The target was a bacterial putative pterin-4-alpha-carbinolamine dehydratase.

Target sequence: MTTLAEHTCEPCSSNAQPMSKDEAQEQLKSLSQWQIVEHDGIMKLSRSFTFSDFASALAFTQRVGDVAEQAGHHPVITTEWGKTTVTWWSHAIKGLHRNDFILAARTDEVVE

Starting nanobody (VHH) binder, numbered sequentially: QVQLVETGGGLVQPGGSLRLSCTASGFTDEIRYMRWVRQAPGKGLEWLSGIFIVLNLITYADSVKGRFTISRDNAKNTLYLQMNSLQPDDTAVYFCAARTVRLDEDNNEVYRIYYWGQGTQVTVSS

A model of the two together, with the target as the first chain:
């Protein structure tokens, strides 16, 4: 049985439909520390990560950046002293795609 | 019984090379992260390199980037550290460490457990 992080991201056409709220809530069950947030009518997937200092938060940011570059899909990352917040969504469809959940799971895998 | 056992330390001349091995045994939870850390005489712990297992993402401290290479062999459950261009200030006890996770029925992380080996001495001296 493969974990969600091990799933392959699929191509996301600009014509794809964003996930419904019900679909997103169902998928969220496997990402209990993440939450669905909505900004300007767009559902997004967000989690904050806590660290002992700024250097640790920044190092985590760089690891998330590596995950994003490998996938060809990119989040918003906010780094502050002791805290990094990562927010995934699919710009092309202005909402959530299954890839966003896969990448959220991969984000969890690069926490030390 | 859970164990991490390091081998491959020893005495080497400046400019030389060593390969450290760390064999993991007895783990019931999945190992998700493995790393090498060292402690020089009279100093604190210094993180060197790590592998995030699921994504196979490898990271290095700036102090060793280009000289050290981390790798693992899943079939042998063994982590390696190839150390090249060794200098006297690389003298230290080198530790292997691993992090496991416990997951619930929904694959959510419940807690993490960190394990350390006993360390292996590396001495770089002419």
């Amino acid at each position: 049985m493969t974990t969600l992080a091990e799933h392959t991201c699929e191509p996301c056409s600009s014509n794809a439909q964003p996930m419904s709220k019900d679909e997103a809530q169902e998928q969220l069950k496997s990402l209990s520390q993440w939450q669905i947030v909505e900004h300007d009518g767009i559902m997004k997937l967000s989690r904050s990560f806590t660290f002992s200092d700024f250097a640790s938060a920044l190092a985590f940011t760089q690891r998330v950046g590596d995950v994003a570059e490998q996938a060809g899909h990119h989040p918003v990352i906010t780094t502050e002293w002791g805290k990094t917040t990562v927010t995934w969504w699919s710009h092309a469809i202005k909402g959530l795609h299954r890839n966003d959940f896969i990448l959220a799971a991969r984000t969890d895998e690069v926490v030390e | 019984q859970v164990q991490l056992v390091e081998t491959g330390g020893g005495l080497v001349q400046p400019g030389g090379s060593l390969r450290l091995s760390c064999t993991a045994s007895g783990f019931t939870d999945e190992i998700r992260y493995m790393r090498w850390v060292r402690q020089a005489p009279g100093k604190g712990l210094e993180w060197l390199s790590g592998i995030f297992i699921v994504l196979n993402l490898i990271t290095y401290a700036d102090s060793v980037k280009g000289r050290f290479t981390i790798s693992r062999d899943n079939a042998k459950n063994t982590l390696y550290l190839q150390m090249n261009s060794l200098q006297p200030d690389d003298t230290a006890v080198y530790f292997c460490a691993a992090r496991t996770v416990r997951l619930d029925e929904d694959n959510n992380e419940v807690y993490r457990i960190y394990y350390w080996g006993q360390g292996t001495q590396v001495t770089v001296s002419s």

All structures and effects on binding were computed, not measured, and reflect how a structure prediction model judged each interface.

## Variant 1: R99Y+Y114K

In the binder's CDR3, R99 and Y114 hydrogen-bonded to the backbone of target V111 and E112, respectively, and both lay against E112. The binder with R99Y+Y114K was predicted to fall far short of the running best, the starting design. It could not be placed reliably on the target. Disrupted bonds to the target's C-terminal tail were a plausible cause, but the two substitutions could not be judged separately.

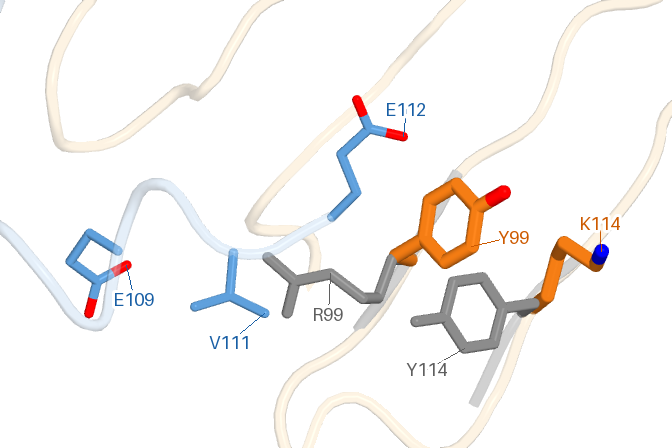
R99Y+Y114K overlaid on the earlier pose near target E109, V111 and E112, with old side chains gray, new ones orange and target residues blue. The close-ups each come from a single predicted structure, whose polar contacts are dashed; only those that persist from model to model count as bonds in the text.

## Variant 2: R99L

R99L replaced the arginine bonded to target V111 and left binder Y114 in place. With this substitution, predicted affinity fell sharply. No dependable binding arrangement emerged. Leucine has neither a positive charge nor a side-chain hydrogen-bond donor, which suggested that the target's acidic tail favored at least one of these features.

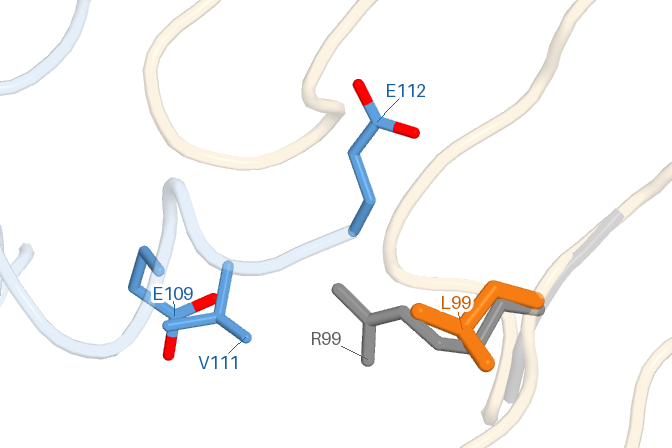
R99L overlaid on the earlier pose near target E109, V111 and E112.

## Variant 3: F52Y

F52Y added a hydroxyl to a CDR2 ring that rested against target R63, V110 and E112. The sequence containing F52Y was predicted to bind far more tightly and became the running best. Y52 stayed against target R63 and V110, reached E109 and hydrogen-bonded to E112.

Elsewhere, the binder's L55 backbone bonded to target Q70, and binder R99 bonded to the backbone of target E109. Binder L57 and R99 lost some packing, and binder E30 approached the similarly charged target E6. Tyrosine probably helped by adding a polar contact while preserving the ring's fit.

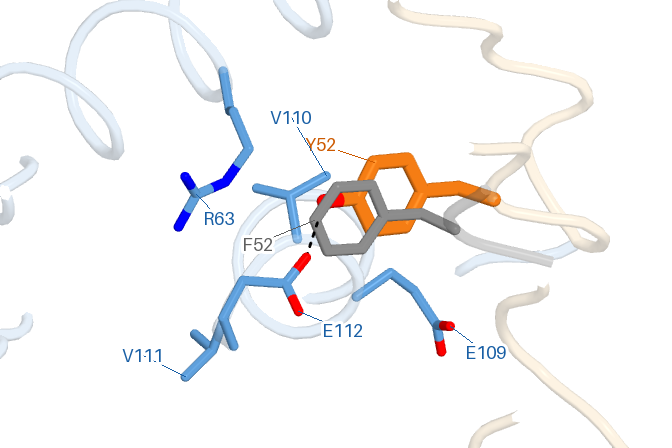
F52Y with target R63, E109, V110, V111 and E112.

## Variant 4: L57Y

L57Y enlarged a CDR2 side chain that lay against target D66. In predicted binding, the running best held a large advantage. Y57 touched target R63, D66 and V110 and hydrogen-bonded to D66, but binder Y52 lost target E109 and the bond from binder L55 to target Q70 disappeared. The larger ring may have made its contacts at its neighbors' expense.

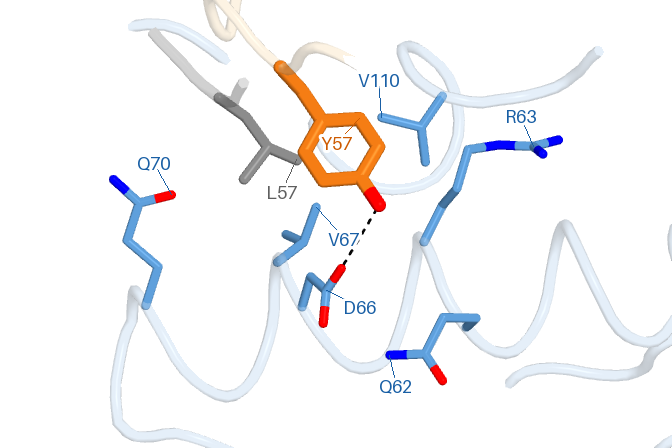
L57Y with target R63, D66, Q70 and V110.

## Variant 5: Y52K

Y52K removed the CDR2 ring that contacted target R63, E109, V110 and E112. The binder with Y52K was predicted to underperform the running best by a wide margin. K52 formed a salt bridge with target E109, but the binder shifted, losing its R32 salt bridge to that same residue and its L55 bond to target Q70. A flexible, charged chain apparently could not replace the ring's broad packing surface.

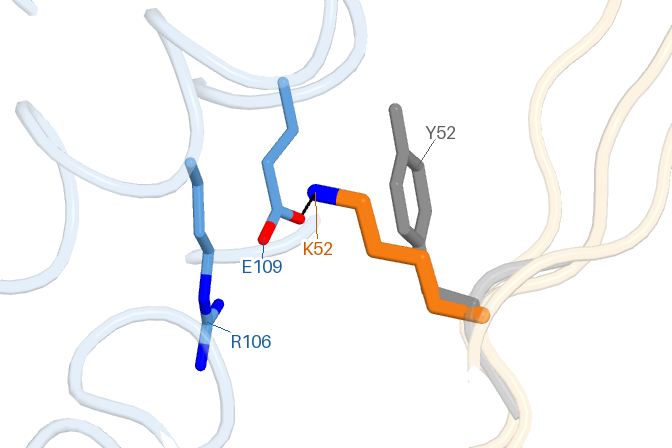
Y52K near target R106 and E109, with the old binder overlaid on the new pose.

## Variant 6: L103V

L103V shortened a CDR3 residue that only grazed target T3. Predicted affinity was essentially preserved, and the substitution was not carried forward. V103 made no consistent target contact. Binder N107 lost its contact with target T3, while binder N108 settled against target S32. Position 103 seemed peripheral enough to tolerate a smaller hydrophobic residue.

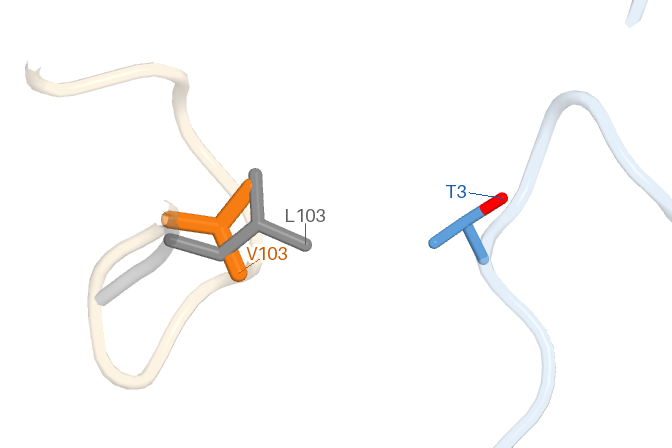
L103V with target T3.

## Variant 7: R35E

R35E reversed the charge of a CDR1 residue in marginal contact with target E112. The sequence containing R35E was predicted to bind much more loosely, and its position on the target was uncertain. Repulsion from the acidic tail was one possible explanation, since charges act beyond direct contact. The slight original contact did not by itself explain so large an effect.

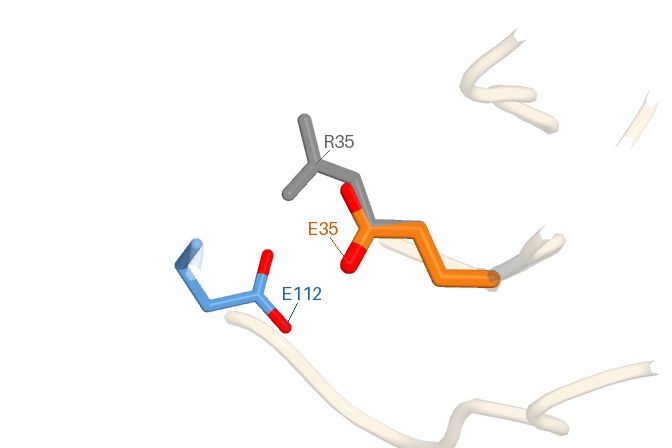
R35E overlaid on the earlier pose near target E112.

## Variant 8: L57N

L57N exchanged the CDR2 leucine beside target D66 for a polar residue of similar size. The computed binding comparison strongly favored the running best. The variant had no reliable placement. Together with L57Y, this suggested that the site needed both hydrophobic character and moderate size, despite the charged target residues nearby.

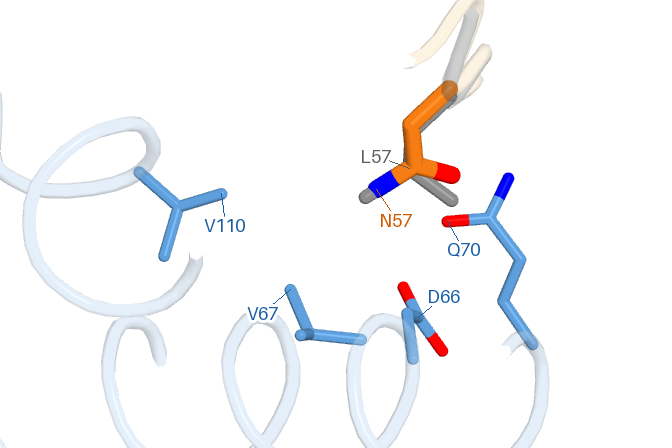
L57N overlaid on the earlier pose near target D66, V67, Q70 and V110.

## Variant 9: L57H+R99S

L57H+R99S altered CDR2 and CDR3 together. Binder L57 touched target D66, while binder R99 bonded to the backbone of target E109 and V111 and formed a salt bridge with E112. The resulting binder was predicted to trail the running best badly. Its contacts could not be assigned with confidence. Serine lacks arginine's reach and charge, and histidine is more polar than leucine, so either or both could have been responsible.

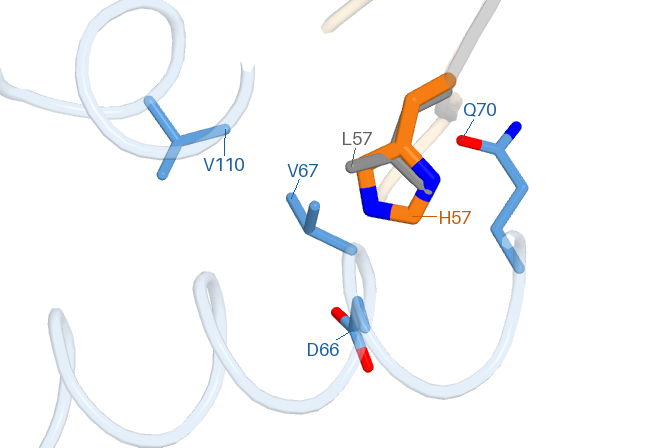
L57H overlaid on the earlier pose near target D66, V67, Q70 and V110.

## Variant 10: Y52H

Y52H put a smaller ring in place of the CDR2 tyrosine that lay against target R63, E109 and V110 and bonded to E112. Modelled affinity dropped steeply, and no trustworthy complex was obtained. Aromaticity and hydrogen-bonding ability were apparently insufficient without the larger, more hydrophobic ring shared by phenylalanine and tyrosine.

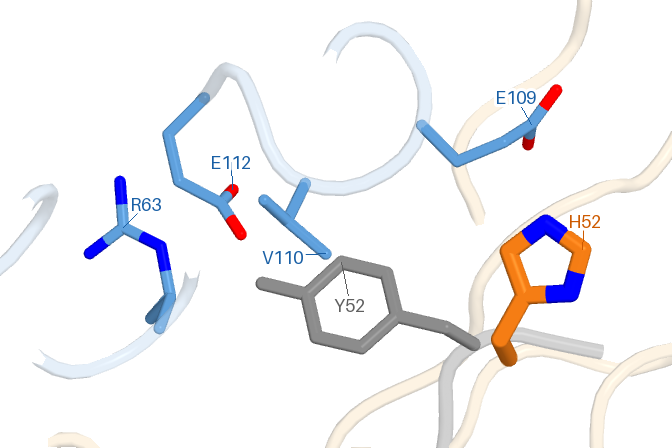
Y52H overlaid on the earlier pose near target R63, E109, V110 and E112.

## Variant 11: N107T

N107T introduced a beta-branched residue where the binder's CDR3 rested on target T3. The sequence containing N107T was predicted to bind more loosely. T107 had no lasting target contact. Binder L57 gained target V67, but binder R99 and N108 lost their bonds to the backbone of target V111 and K29, respectively. Branching close to the backbone may have distorted the loop.

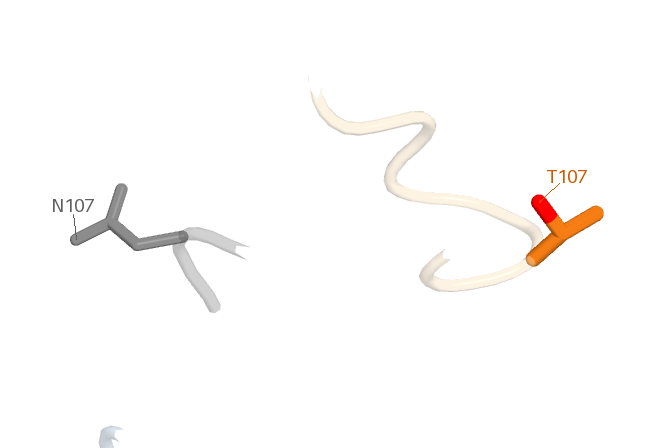
N107T, with the old binder overlaid on the new pose and no target residue near enough to draw.

## Variant 12: N107G

N107G removed the same CDR3 side chain that touched target T3. In predicted binding, the advantage went to the variant, making F52Y+N107G the running best. G107 only brushed target M1 and S30, and binder E30 no longer sat close to target E6. That repulsion had also vanished with N107T, so its relief was unlikely to be the whole explanation. Glycine may have allowed a loop shape that threonine disfavored.

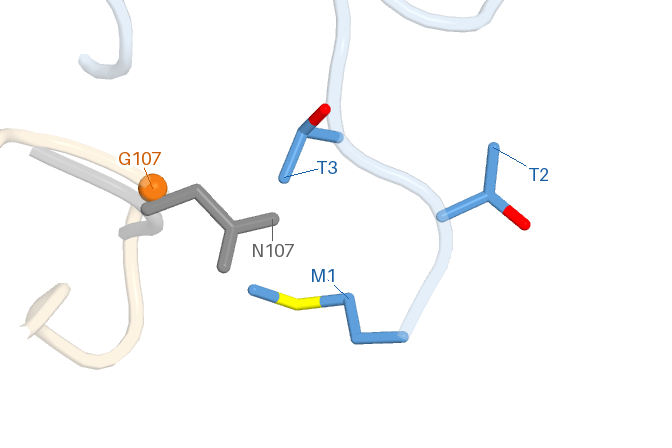
N107G with target M1, T2 and T3.

## Variant 13: L55V+D106Y

In CDR2, binder L55 lay against target R106 and E109 and bonded through its backbone to Q70. In CDR3, binder D106 scarcely reached target K29 and S30. The binder with L55V+D106Y was predicted to outbind the running best, and both substitutions were carried forward.

V55 nestled against target V67 and R106 and kept the Q70 bond. Y106 leaned on target K29 and made a backbone hydrogen bond to S30. Binder L57 regained target R63 and binder R112 bonded to the backbone of target E112, although losses included binder R99's salt bridge. Improved packing in either loop could have explained the gain, as neither substitution was tested alone.

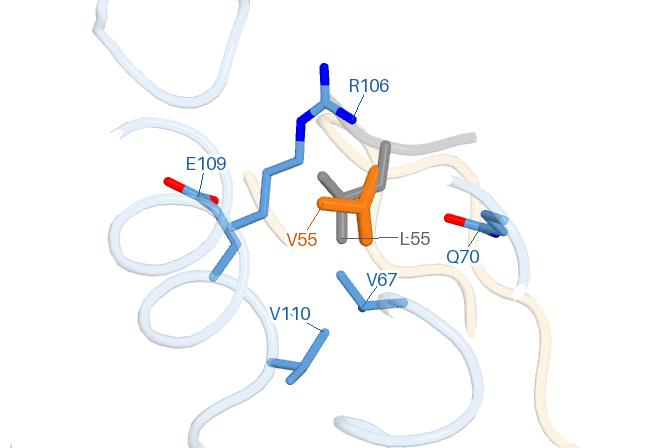
L55V with target V67, Q70, R106, E109 and V110.

## Variant 14: V54N

V54N placed an amide at a CDR2 position in contact with target A5 and E109. With this substitution, expected affinity declined greatly. The binder's placement was unresolved. Valine probably suited the alanine methyl group and the nonpolar part of the glutamate, where asparagine would have shed water without finding good bonding partners.

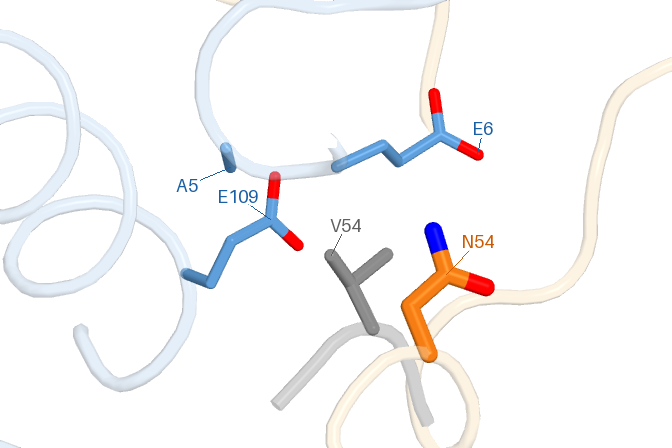
V54N overlaid on the earlier pose near target A5, E6 and E109.

## Variant 15: Y52H+L57N

In the running best's CDR2, Y52 hydrogen-bonded to target R63 and lay against R63 and V110, while binder L57 touched target R63 and D66. The sequence containing Y52H+L57N was predicted to bind far less tightly. The binder shifted: H52 retained only target V110, N57 made faint contact with R63 and V110, and bonds from binder V55 and R99 to target Q70 and V111 were lost. Each substitution had been unfavorable alone, so both probably eroded the packing.

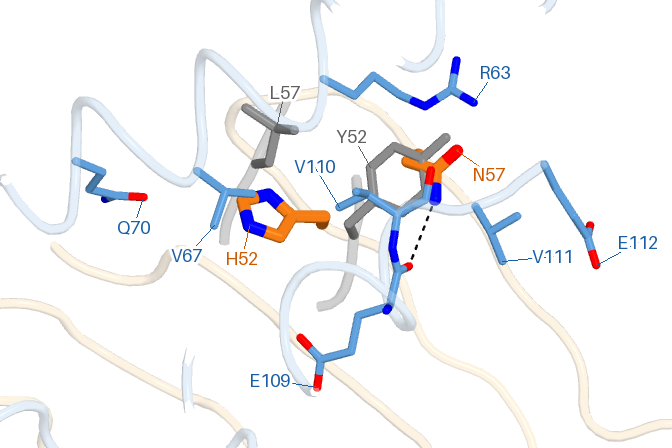
Y52H+L57N with target R63, Q70, V110 and V111.

## Variant 16: L57D+R99K

L57D+R99K replaced the CDR2 leucine against target R63 and D66 and the CDR3 arginine bonded to target V111. The running best had a large advantage in predicted binding. K99 kept the V111 backbone bond, whereas D57 brought a negative charge up against target D66. Binder V55 and R112 lost their bonds to target Q70 and V111, respectively. Repulsion at position 57 was a likely contributor, though a cost from R99K could not be excluded.

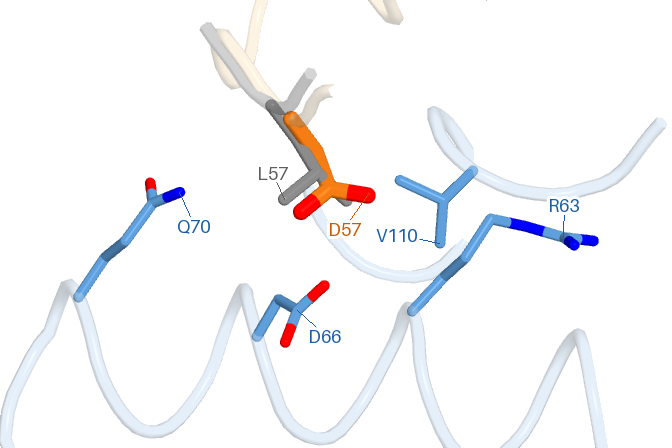
L57D with target R63, D66, Q70 and V110.

## Variant 17: D104S

D104S removed a negative charge from a CDR3 residue that lightly touched target M1. The binder with D104S was predicted to underperform the running best. S104 remained just as peripheral, but binder N108 lost its bonds to the backbone of target K29, L31 and S32. New contacts with target L31, S32 and D108 apparently did not compensate. The aspartate may have helped hold the loop in a shape that positioned binder N108.

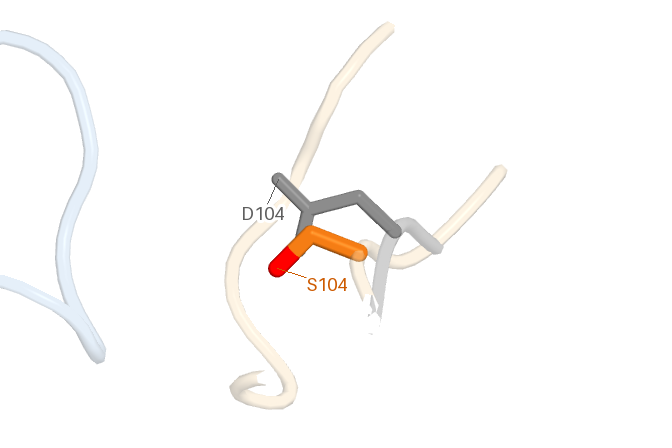
D104S, with no target residue near enough to draw.

## Final design and target preferences

The best design overall was variant 13, carrying F52Y+L55V+D106Y+N107G. It was predicted to bind far better than the starting design, with a confidently modelled interface.

Final sequence: QVQLVETGGGLVQPGGSLRLSCTASGFTDEIRYMRWVRQAPGKGLEWLSGIYIVVNLITYADSVKGRFTISRDNAKNTLYLQMNSLQPDDTAVYFCAARTVRLDEYGNEVYRIYYWGQGTQVTVSS

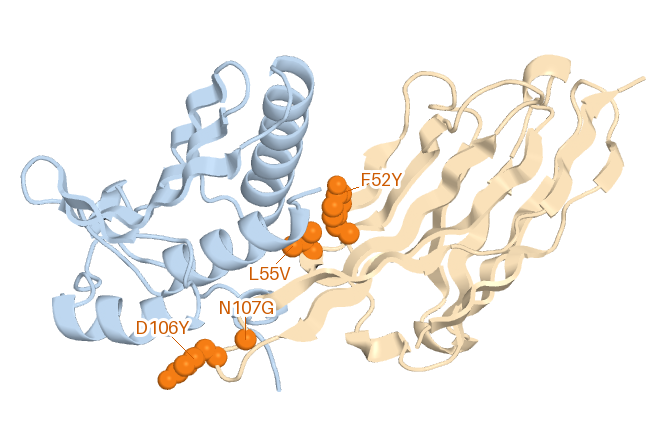
The final complex, with the target pale blue, the binder pale orange and side chains that differ from the start as orange spheres.

Against the target's helices, the predictions favored a largely hydrophobic CDR2: tyrosine at binder position 52 against target R63 and V110, valine at 54 against target A5 and E109, and leucine at 57 against target R63 and D66. An aliphatic residue at binder position 55 sat beside target R106, with its backbone bonded to Q70.

Near the target's acidic C-terminus, they favored keeping the binder's arginines at 35 and 99. Binder R32 and R112 also engaged this region but were never varied. Along target K29 to S32, the preferred CDR3 kept N108 bonded to the target backbone, with glycine at 107 and aspartate at 104. Binder Y106 added packing there, although it was assessed only together with V55.

The predictions disfavored histidine or lysine at binder position 52, asparagine at 54, bulky or polar residues at 57, a negative charge at 35, leucine at 99, serine at 104 and threonine at 107. They also weighed against adding local contacts at the cost of the backbone hydrogen bonds that appeared to anchor the loops.